An arginine in a loop of the target, a DUF2188 domain-containing protein from Campylobacterota, gave this site its most distinctive feature: a positive charge cradled by acidic and aromatic side chains of an antibody Fv. Variants of that Fv were ranked in turn against the best so far, called the working design. All structures and effects described here were predicted by models, and none was tested experimentally.

Target sequence: MSRVSVSKHEKGWQAKVAGNERASKVCSTQAECREYGIELAKKNNAEFTLHGRNGQIREKNSYGNDPRSIKG

Starting Fv: VH: EVQLVESGGGLVKPGGSLRLSCAASGFTFSEDYMHWVRQTPEKRLEWVATIDPDGDNKYFPDSVKGRFTISRDNAKNSLYLQMNSLRAEDTAVYYCARLDFTGIKGEPINNVVWGQGTTVTVSS VL: DIVMTQTPLSLSVTPGQPASISCKSSQRLSEDGGDDELNWYLQKPGQSPQLLIYYASYRASGVPDRFSGSGSGTDFTLKISRVEAEDVGVYYCMQDYEQPLTFGGGTKVEIK

Folding the sequences together gives this model.
């Protein structure tokens, strides 16, 4: 299953697909990148993770064939 | 049952080194951020180190950066803290901790676990 | 570094009476639109810390409903509606919003 992550970036926040070197989007706020990242994960049937400012995972959801969605 | 068991503490002289170990069981260790937190004799809690699931990113406060190294062996479900150039102020109980606040929506979490701690005493 | 200030330093409580502990942070603990990344721990005598409250107000699994957390921004409160003997120990707030992760100085709760 592919994975989309939102994490802290030098110029704010980034949404990135696992395995890619470059971010799919760089955002000024976590909320902006969160919205983008969730939509990207839905389109790719991917797992989504949102990382806090300190790098730790704050949300984790699967948008693939897995019927479960988990948010912490 | 989720368990974290620390070992390797002891008495060491200033300038010395010590390696702490933490054995993890009851969860998928390879998927979690892991932490070391210490408790001073004055009962203050201080974060010491964090390592991500793959071991690629490691984080330290300035008080220990350059002296302490964190590592993990996911095949052995083990976390390590290498402490070098020890000082008297490093005297503490050292805990390994899983600080995972993710969970199933609508259900209370139970993913936060601290070990029993291992005591490090740095004294002449 | 985010400084976490707990008050009072100690509390002596008659069993069955309420208790309230304050934790103030030197800066906000949330992103815009995000949860406050403030946690409360209890360390009972001879034990390691145990999580009580996360995201300022959610109780961890197994935590009795007499414990409640509230607050936002920089001001946070832990309340115990009726203190029981097993609630004795040291309470710590902790922020995991940014590194370094920092703890309050602790509040010792004991039975009068």
């Amino acid at each position: 299953m592919s994975r989309v992550s939102v994490s802290k970036h030098e110029k704010g926040w980034q949404a990135k697909v696992a395995g890619n070197e470059r971010a799919s989007k760089v955002c000024s706020t976590q909320a902006e990148c969160r919205e983008y990242g969730i939509e990207l994960a839905k389109k790719n049937n991917a797992e989504f993770t949102l990382h806090g400012r300190n790098g730790q995972i704050r949300e984790k959801n699967s948008y693939g064939n897995d019927p479960r969605s988990i948010k912490g | 049952e989720v368990q974290l068991v620390e070992s390797g503490g002891g008495l060491v002289k200033p300038g010395g080194s010590l390696r702490l170990s933490c054995a993890a069981s009851g969860f998928t260790f390879s998927e979690d951020y892991m932490h070391w937190v210490r408790q001073t004799p004055e009962k203050r809690l201080e974060w010491v180190a964090t390592i991500d699931p793959d071991g690629d990113n490691k984080y330290f406060p300035d008080s220990v950066k350059g002296r302490f190294t964190i590592s993990r062996d996911n095949a052995k479900n083990s976390l390590y803290l290498q402490m070098n150039s020890l000082r008297a102020e490093d005297t503490a109980v050292y805990y390994c901790a899983r600080l995972d606040f993710t969970g199933i929506k609508g259900e209370p979490i139970n993913n936060v676990v601290w070990g029993q701690g291992t005591t490090v005493t740095v004294s002449s | 570094d985010i400084v976490m200030t707990q008050t009072p330093l100690s509390l002596s409580v008659t069993p069955g009476q309420p208790a309230s502990i304050s934790c103030k942070s030197s800066q906000r603990l949330s992103e815009d639109g995000g949860d406050d990344e403030l946690n409360w721990y209890l360390q009972k005598p001879g034990q390691s810390p145990q999580l009580l409250i996360y995201y300022a107000s959610y109780r961890a699994s197994g935590v009795p409903d007499r414990f409640s957390g509230s607050g936002s921004g920089t001001d946070f409160t832990l309340k115990i509606s009726r203190v029981e003997a097993e609630d004795v120990g040291v309470y710590y707030c902790m922020q995991d919003y940014e590194q370094p992760l920092t703890f309050g100085g602790g509040t010792k709760v004991e039975i009068k």

Numbering runs sequentially along each chain. Antibody residues are marked heavy or light, and unmarked residues belong to the target.

At the start, the loop arginine, Arg53, formed a salt bridge with light Glu31, hydrogen-bonded to light Tyr97 and lay against light Glu98. Further along, Asn54 bonded to light Asp96 and light Gln99, Gly55 to heavy Tyr33, and Gln56 to heavy His35. Where the loop gave way to a strand, heavy Thr102 rested on Ile57 and Arg58, and Arg58 paired with light Glu37 and light Asp96.

The first design carried heavy E31W/I104Q, and its predicted effect was neutral. Heavy residue 31 only grazed Lys60, whether as glutamate or tryptophan, and heavy residue 104 had no lasting contact in either form. The starting Fv remained the working design.

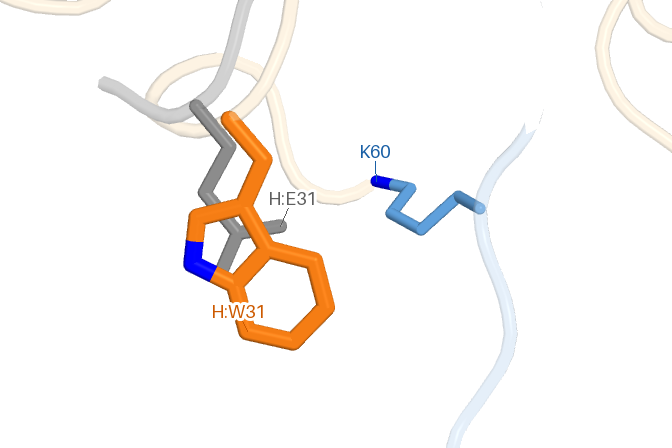
Heavy E31W beside Lys60, with the old side chain in gray, the new one in orange and the target in blue. Throughout, dashed lines are the polar contacts of just the one model drawn; the text goes by what most predictions agree on, which may be fewer bonds.

Heavy K105N had a positive predicted effect and was carried forward. The lysine had found no steady partner, whereas the asparagine's backbone hydrogen-bonded to Asn61. The pose shifted, adding bonds from the heavy Leu99 backbone to Gln56 and from heavy Thr102 to the Ile57 backbone, although that threonine lost its packing against Arg58. The shorter, uncharged residue may have let the heavy-chain loop settle closer to the target strand.

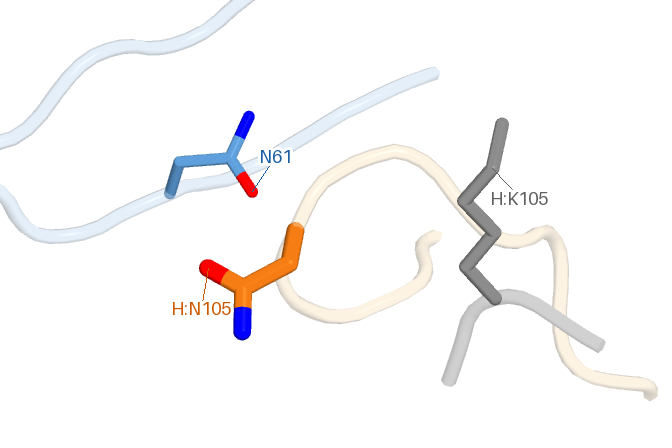
Heavy K105N near Asn61, with the old binder laid onto the new pose.

For heavy Y33F with light Q99N, the predicted effect was positive, and both changes entered the working design. Phenylalanine kept the ring against Gly55 and Gln56 but lacked the hydroxyl that had bonded to the Gly55 backbone. The shorter light Asn99 gave up a bond to the Asn54 backbone, and heavy Leu99 lost its bond to Gln56. These losses did not explain the gain, and neither change could be credited alone.

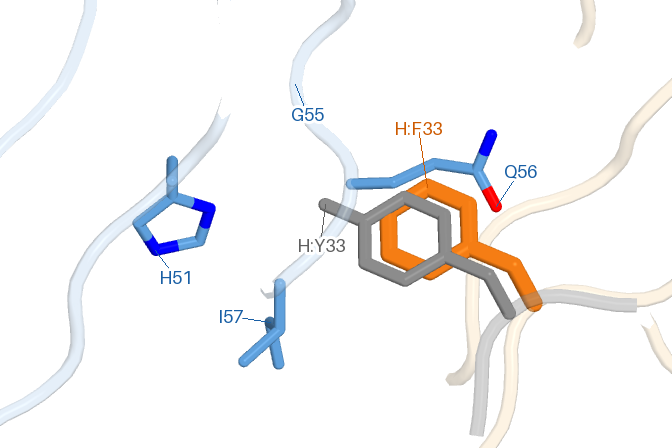
Heavy Y33F with His51, Gly55, Gln56 and Ile57.

Combining heavy G103N with light E31W/Y55D produced a strongly negative predicted effect. Previously, heavy Gly103 had paired backbone to backbone with Arg58 and Lys60, light Glu31 had bridged to Arg53 while resting on Trp13 and Gln30, and light Tyr55 had brushed Arg58. The variant could not be placed reliably on the target. Loss of the salt bridge was one plausible cause among several.

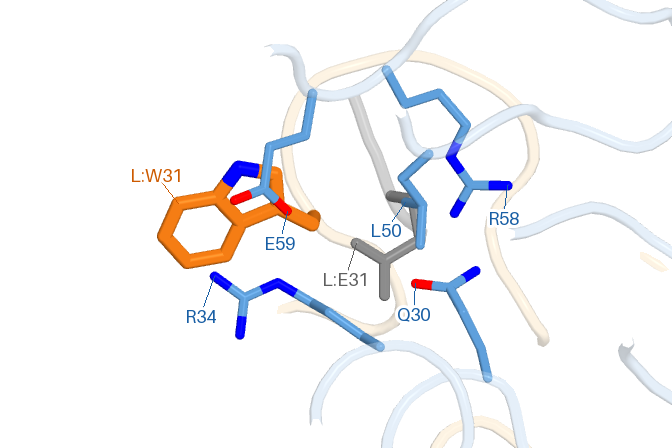
Light E31W with Gln30, Arg34, Leu50, Arg58 and Glu59, the old binder overlaid on the new pose.

The predicted effect of light Y55D/Y97W was also strongly negative, and no dependable binding geometry emerged. Light Tyr55 had been marginal to the interface, whereas light Tyr97 had both lain against Arg53 and hydrogen-bonded to it. That made the tryptophan the likelier cause, though this design could not separate the two.

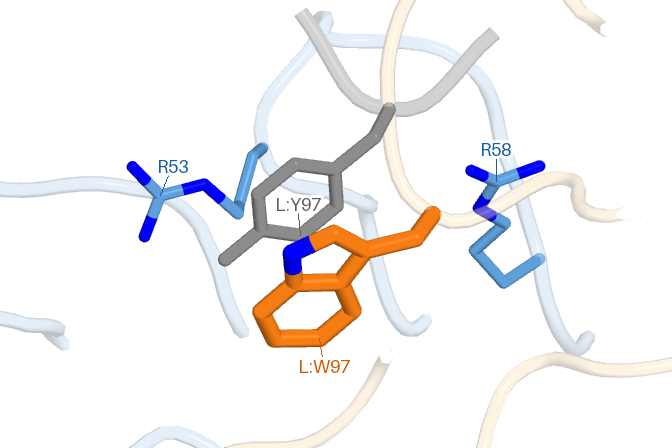
Light Y97W with Arg53 and Arg58.

Light E31S, made alone, had a strongly negative predicted effect and left the pose uncertain. Serine is uncharged and much shorter than glutamate, so it could not replace the salt bridge to Arg53 and would offer less surface to Trp13 and Gln30. The position appeared to need the glutamate's charge, its reach, or both.

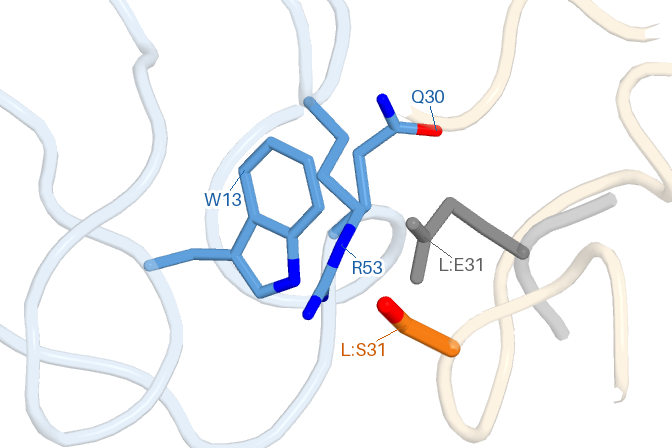
Light E31S with Trp13, Gln30 and Arg53.

With light E31I/N99R, the prediction was strongly negative, and the complex was poorly defined. Isoleucine offered nonpolar bulk but no counter-charge for Arg53. The new arginine, replacing a side chain that had only skimmed Asn54, brought positive charge toward an already basic loop. Given the serine result, losing light Glu31 may have been enough.

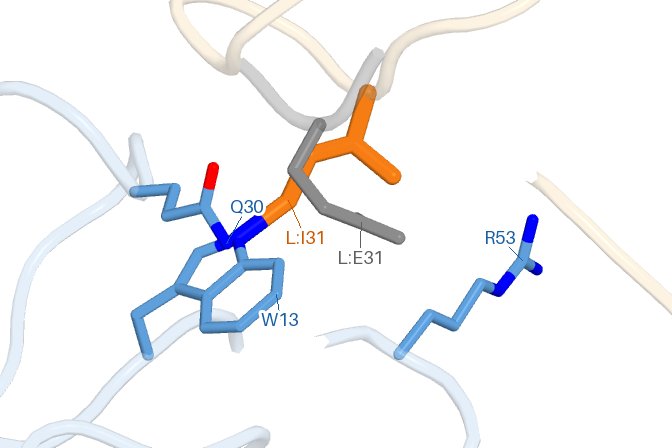
Light E31I with Trp13, Gln30 and Arg53, the old binder superimposed on the new pose.

Heavy T102E/N105G together with light G34D was strongly negative in its predicted effect. Heavy Thr102 had lain along Ile57 to Lys60; in the shifted pose, the glutamate instead made a backbone bond to Asn61, and heavy Gly105 disengaged. Light Asp34 reached Thr29, Gln30 and Ala31, while heavy Glu31 and heavy Asp32 gained salt bridges to Lys60. These additions apparently could not offset losing the heavy His35 bond to Gln56 and the backbone pairing of heavy Gly103.

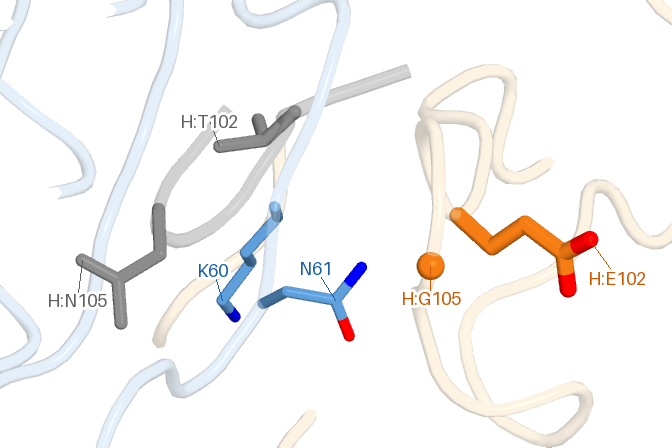
Heavy T102E/N105G with Lys60 and Asn61, the old binder laid onto the new pose.

On its own, light Y97W gave a strongly negative predicted effect, with no trustworthy placement of the Fv. Tryptophan is aromatic, but it is larger than tyrosine and lacks its hydroxyl, so it probably could not reproduce the fit against Arg53. This change was sufficient to account for the earlier result with light Y55D, whose own effect stayed unknown.

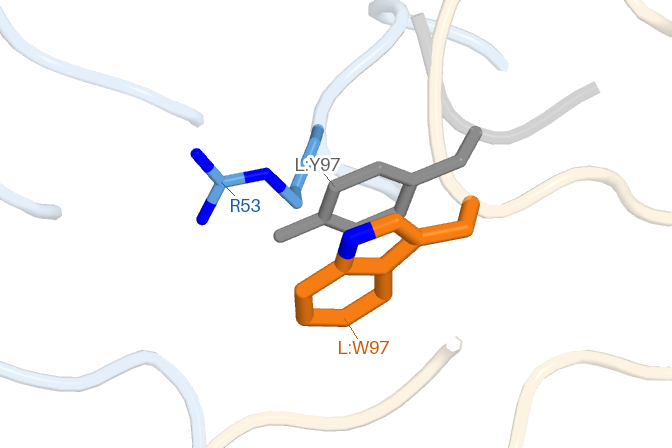
Light Y97W beside Arg53.

Pairing heavy T102E with light E37K had a negative predicted effect. The threonine's bond to the Ile57 backbone and its broad contact with the strand shrank to a glutamate resting on Lys60. Light Lys37 still lay against Arg58, but a like charge now stood in place of the salt bridge. Either loss could have contributed.

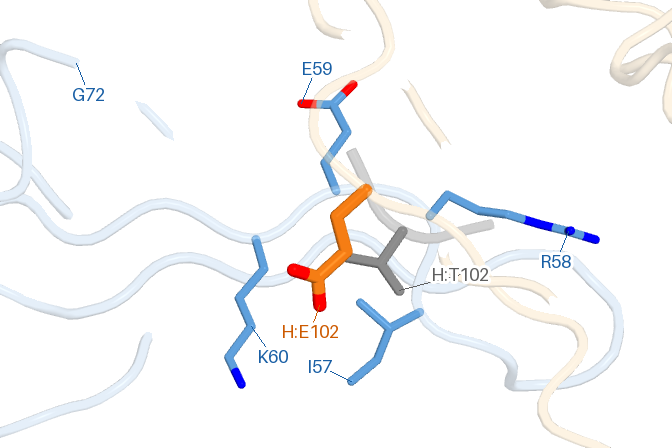
Heavy T102E with Ile57, Arg58, Glu59, Lys60 and Gly72.

For heavy F33Y/T102W, the predicted effect came out negative. The restored tyrosine regained its bond to the Gly55 backbone, but the tryptophan made only glancing contact with Ile57 to Lys60. As the pose moved, light Asp96 settled against Arg58 and light Asn99 bonded to Asn54, while the bonds from heavy His35 to Gln56 and heavy Gly103 to Arg58 disappeared. The indole may have been too bulky to sit beside the strand.

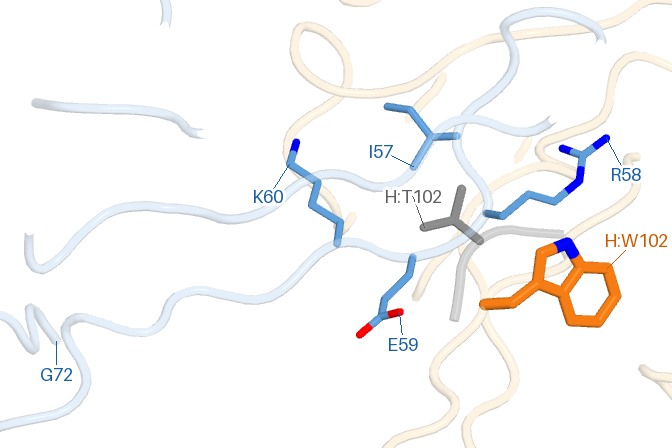
Heavy T102W with Ile57, Arg58, Glu59, Lys60 and Gly72.

Light D32T/E98Q likewise had a negative predicted effect. Light residue 32 stayed at the fringe near Ala31, but light Gln98 only brushed Arg53 and Asn54, where the glutamate had lain against the arginine. The pose shifted, and heavy Thr102 lost its packing on Ile57. Removing two acidic groups plausibly made the light chain a poorer match for this basic surface.

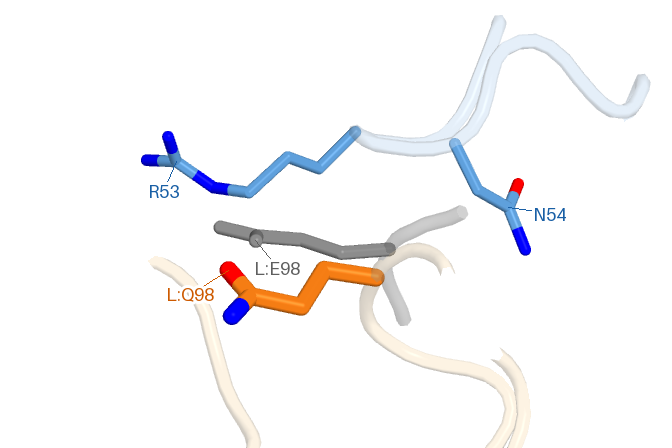
Light E98Q with Arg53 and Asn54.

A strongly negative predicted effect followed light E37D/Y97P, for which the binding mode was unresolved. Aspartate kept the charge that had paired with Arg58 but shortened its reach. Proline removed the ring and hydroxyl beside Arg53 and constrained the backbone. The sensitivity already seen at light Tyr97 pointed toward the proline, without clearing the aspartate.

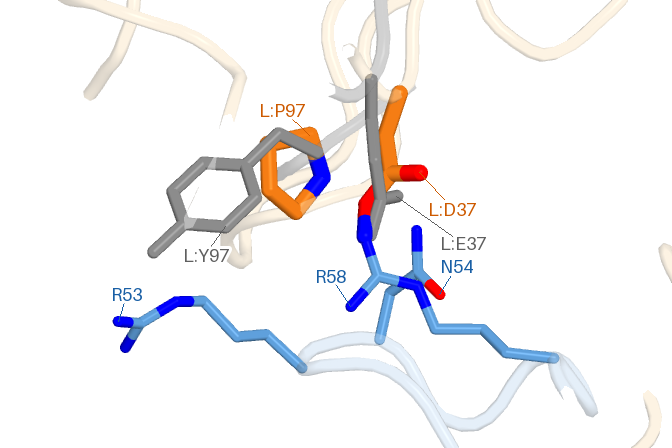
Light E37D/Y97P with Arg53, Asn54 and Arg58.

Heavy D32Y/D100G/G103R was positive in its predicted effect and became the working design. Heavy Arg103 preserved the glycine's backbone pairing with Arg58 and Lys60, showing that a large side chain could be accommodated. Heavy residue 32 stayed out of contact, and heavy residue 100 lost a faint touch on Ile57. Packing against Arg53 passed from light Glu98 to light Glu31, while light Asp96 lost its salt bridge and heavy Thr102 its packing on Ile57. The contacts offered no clear reason for the improvement.

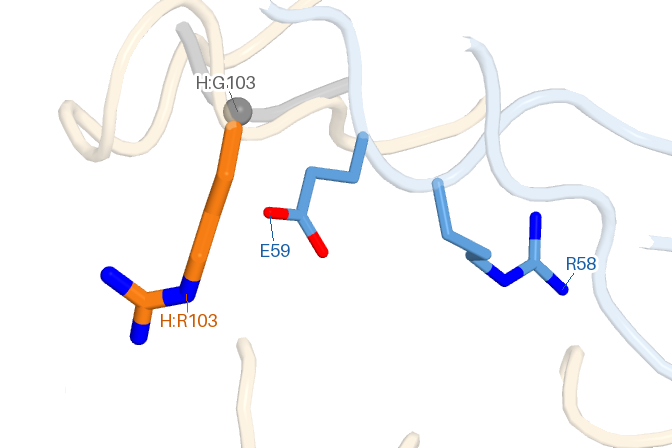
Heavy G103R with Arg58 and Glu59.

The predicted effect of heavy Y32D/T102L was positive, and both changes were kept. Heavy residue 32 returned to aspartate, still without a partner. Leucine gave up the threonine's hydrogen bond but lay against Ile57, Arg58 and Lys60, whose aliphatic portions probably suited a medium-sized nonpolar side chain. The heavy Phe101 backbone gained a bond to Arg58, light Asp96 recovered its salt bridge, and packing against Arg53 passed back to light Glu98. Leucine was the likelier contributor, although it was not tested alone.

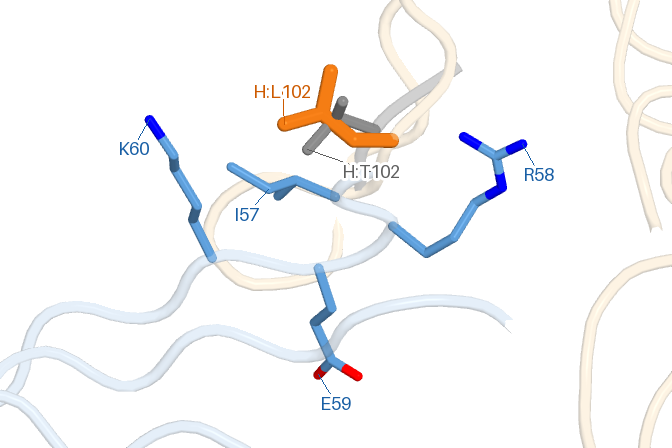
Heavy T102L with Ile57, Arg58, Glu59 and Lys60.

Heavy F101Y with light N99H had an essentially neutral predicted effect and was not retained. The tyrosine kept the backbone bond to Arg58 and added side-chain bonding and packing there. Light His99 sat more fully against Asn54, and light Tyr55 also engaged Arg58. Why this richer interface ranked no higher was not evident from the contacts.

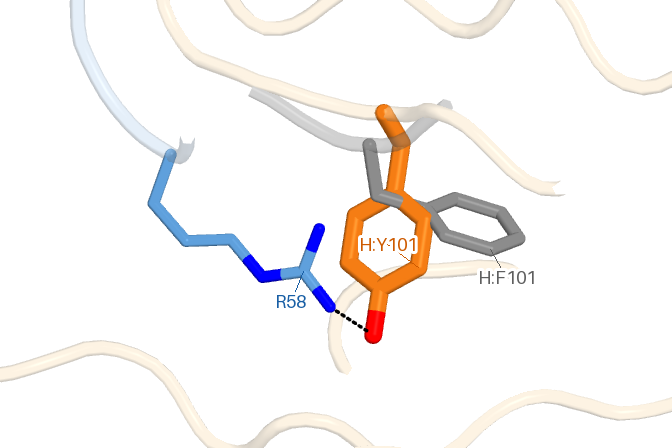
Heavy F101Y beside Arg58.

For heavy I109Y, the prediction was neutral, leaving the working design unchanged. Neither isoleucine nor tyrosine made sustained contact with the target, consistent with a position outside the interface.

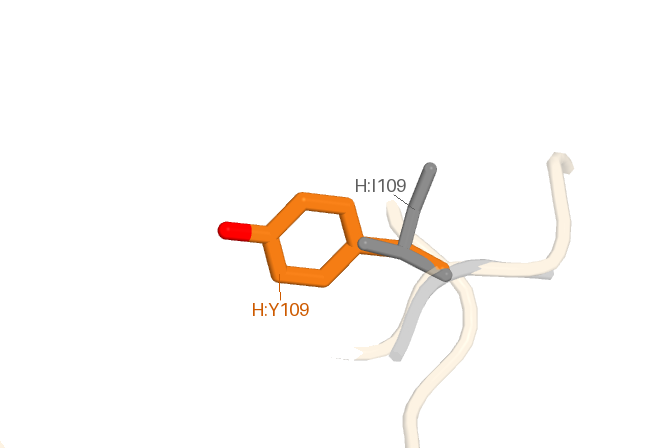
Heavy I109Y, with no target residue near enough to be drawn.

Heavy R103D combined with light E37W had a strongly negative predicted effect. The aspartate only skimmed Glu59 to Asn61, and the backbone pairing with Arg58 and Lys60 slipped to heavy Leu102. Light Trp37 rested on Arg58 but could form no salt bridge. Heavy Phe101 traded its bond to Arg58 for contact with Ile57, heavy Phe33 left Gly55, and heavy His35 lost its bond to Gln56. Both the altered register and the lost charge pair may have mattered.

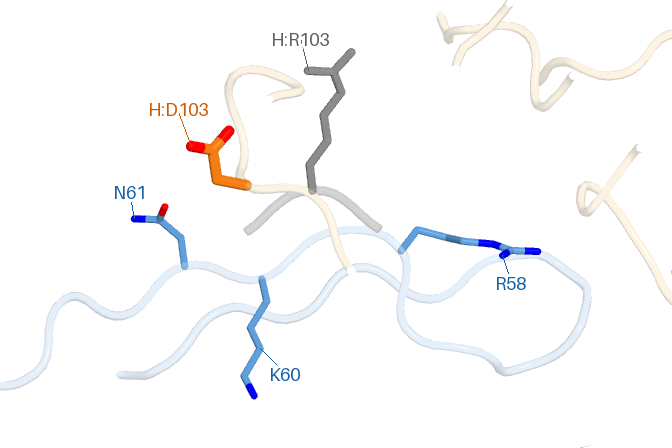
Heavy R103D with Arg58, Lys60 and Asn61.

The best design overall was therefore the one reached with heavy Y32D/T102L. It differed from the start by heavy Y33F/D100G/T102L/G103R/K105N and light Q99N, ranked far above it, and had a confidently predicted interface.

Final Fv: VH: EVQLVESGGGLVKPGGSLRLSCAASGFTFSEDFMHWVRQTPEKRLEWVATIDPDGDNKYFPDSVKGRFTISRDNAKNSLYLQMNSLRAEDTAVYYCARLGFLRINGEPINNVVWGQGTTVTVSS VL: DIVMTQTPLSLSVTPGQPASISCKSSQRLSEDGGDDELNWYLQKPGQSPQLLIYYASYRASGVPDRFSGSGSGTDFTLKISRVEAEDVGVYYCMQDYENPLTFGGGTKVEIK

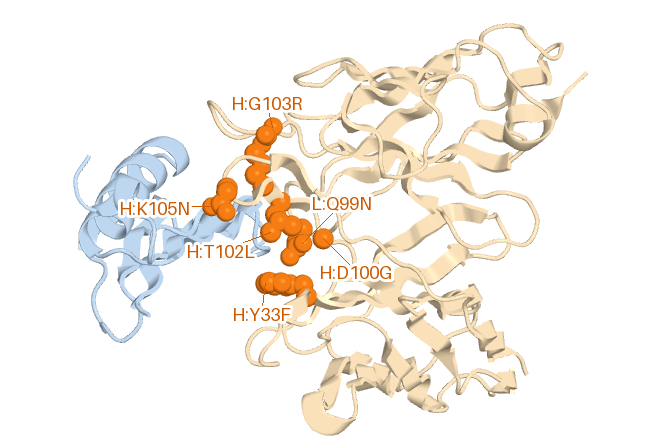
The whole final complex, with the target in pale blue, the binder in pale orange and the side chains that differ from the start as orange spheres.

Taken together, the predictions favored a light chain that met the target's arginines with acidic and aromatic side chains. The firmest evidence was for glutamate at light 31 and tyrosine at light 97, both facing Arg53, since a single replacement of either was strongly negative. Light Glu98 beside Arg53 and light Glu37 against Arg58 also seemed worth keeping, although they were changed only in combinations. Light Asp96, another partner of Arg58, was never varied.

In the heavy chain, the predictions favored a loop lying backbone to backbone with the target strand, with leucine at heavy 102, arginine or glycine at heavy 103, and asparagine at heavy 105, the only gain traced to a single change. Heavy Phe33 covered Gly55 to Ile57, and heavy His35 held Gln56. Designs fared worse when they removed acidic partners of the arginines, put glutamate or tryptophan at heavy 102, or disturbed the strand pairing. Extra contacts alone did not improve predicted binding, which appeared to rest on keeping the arginines paired and the strand in register.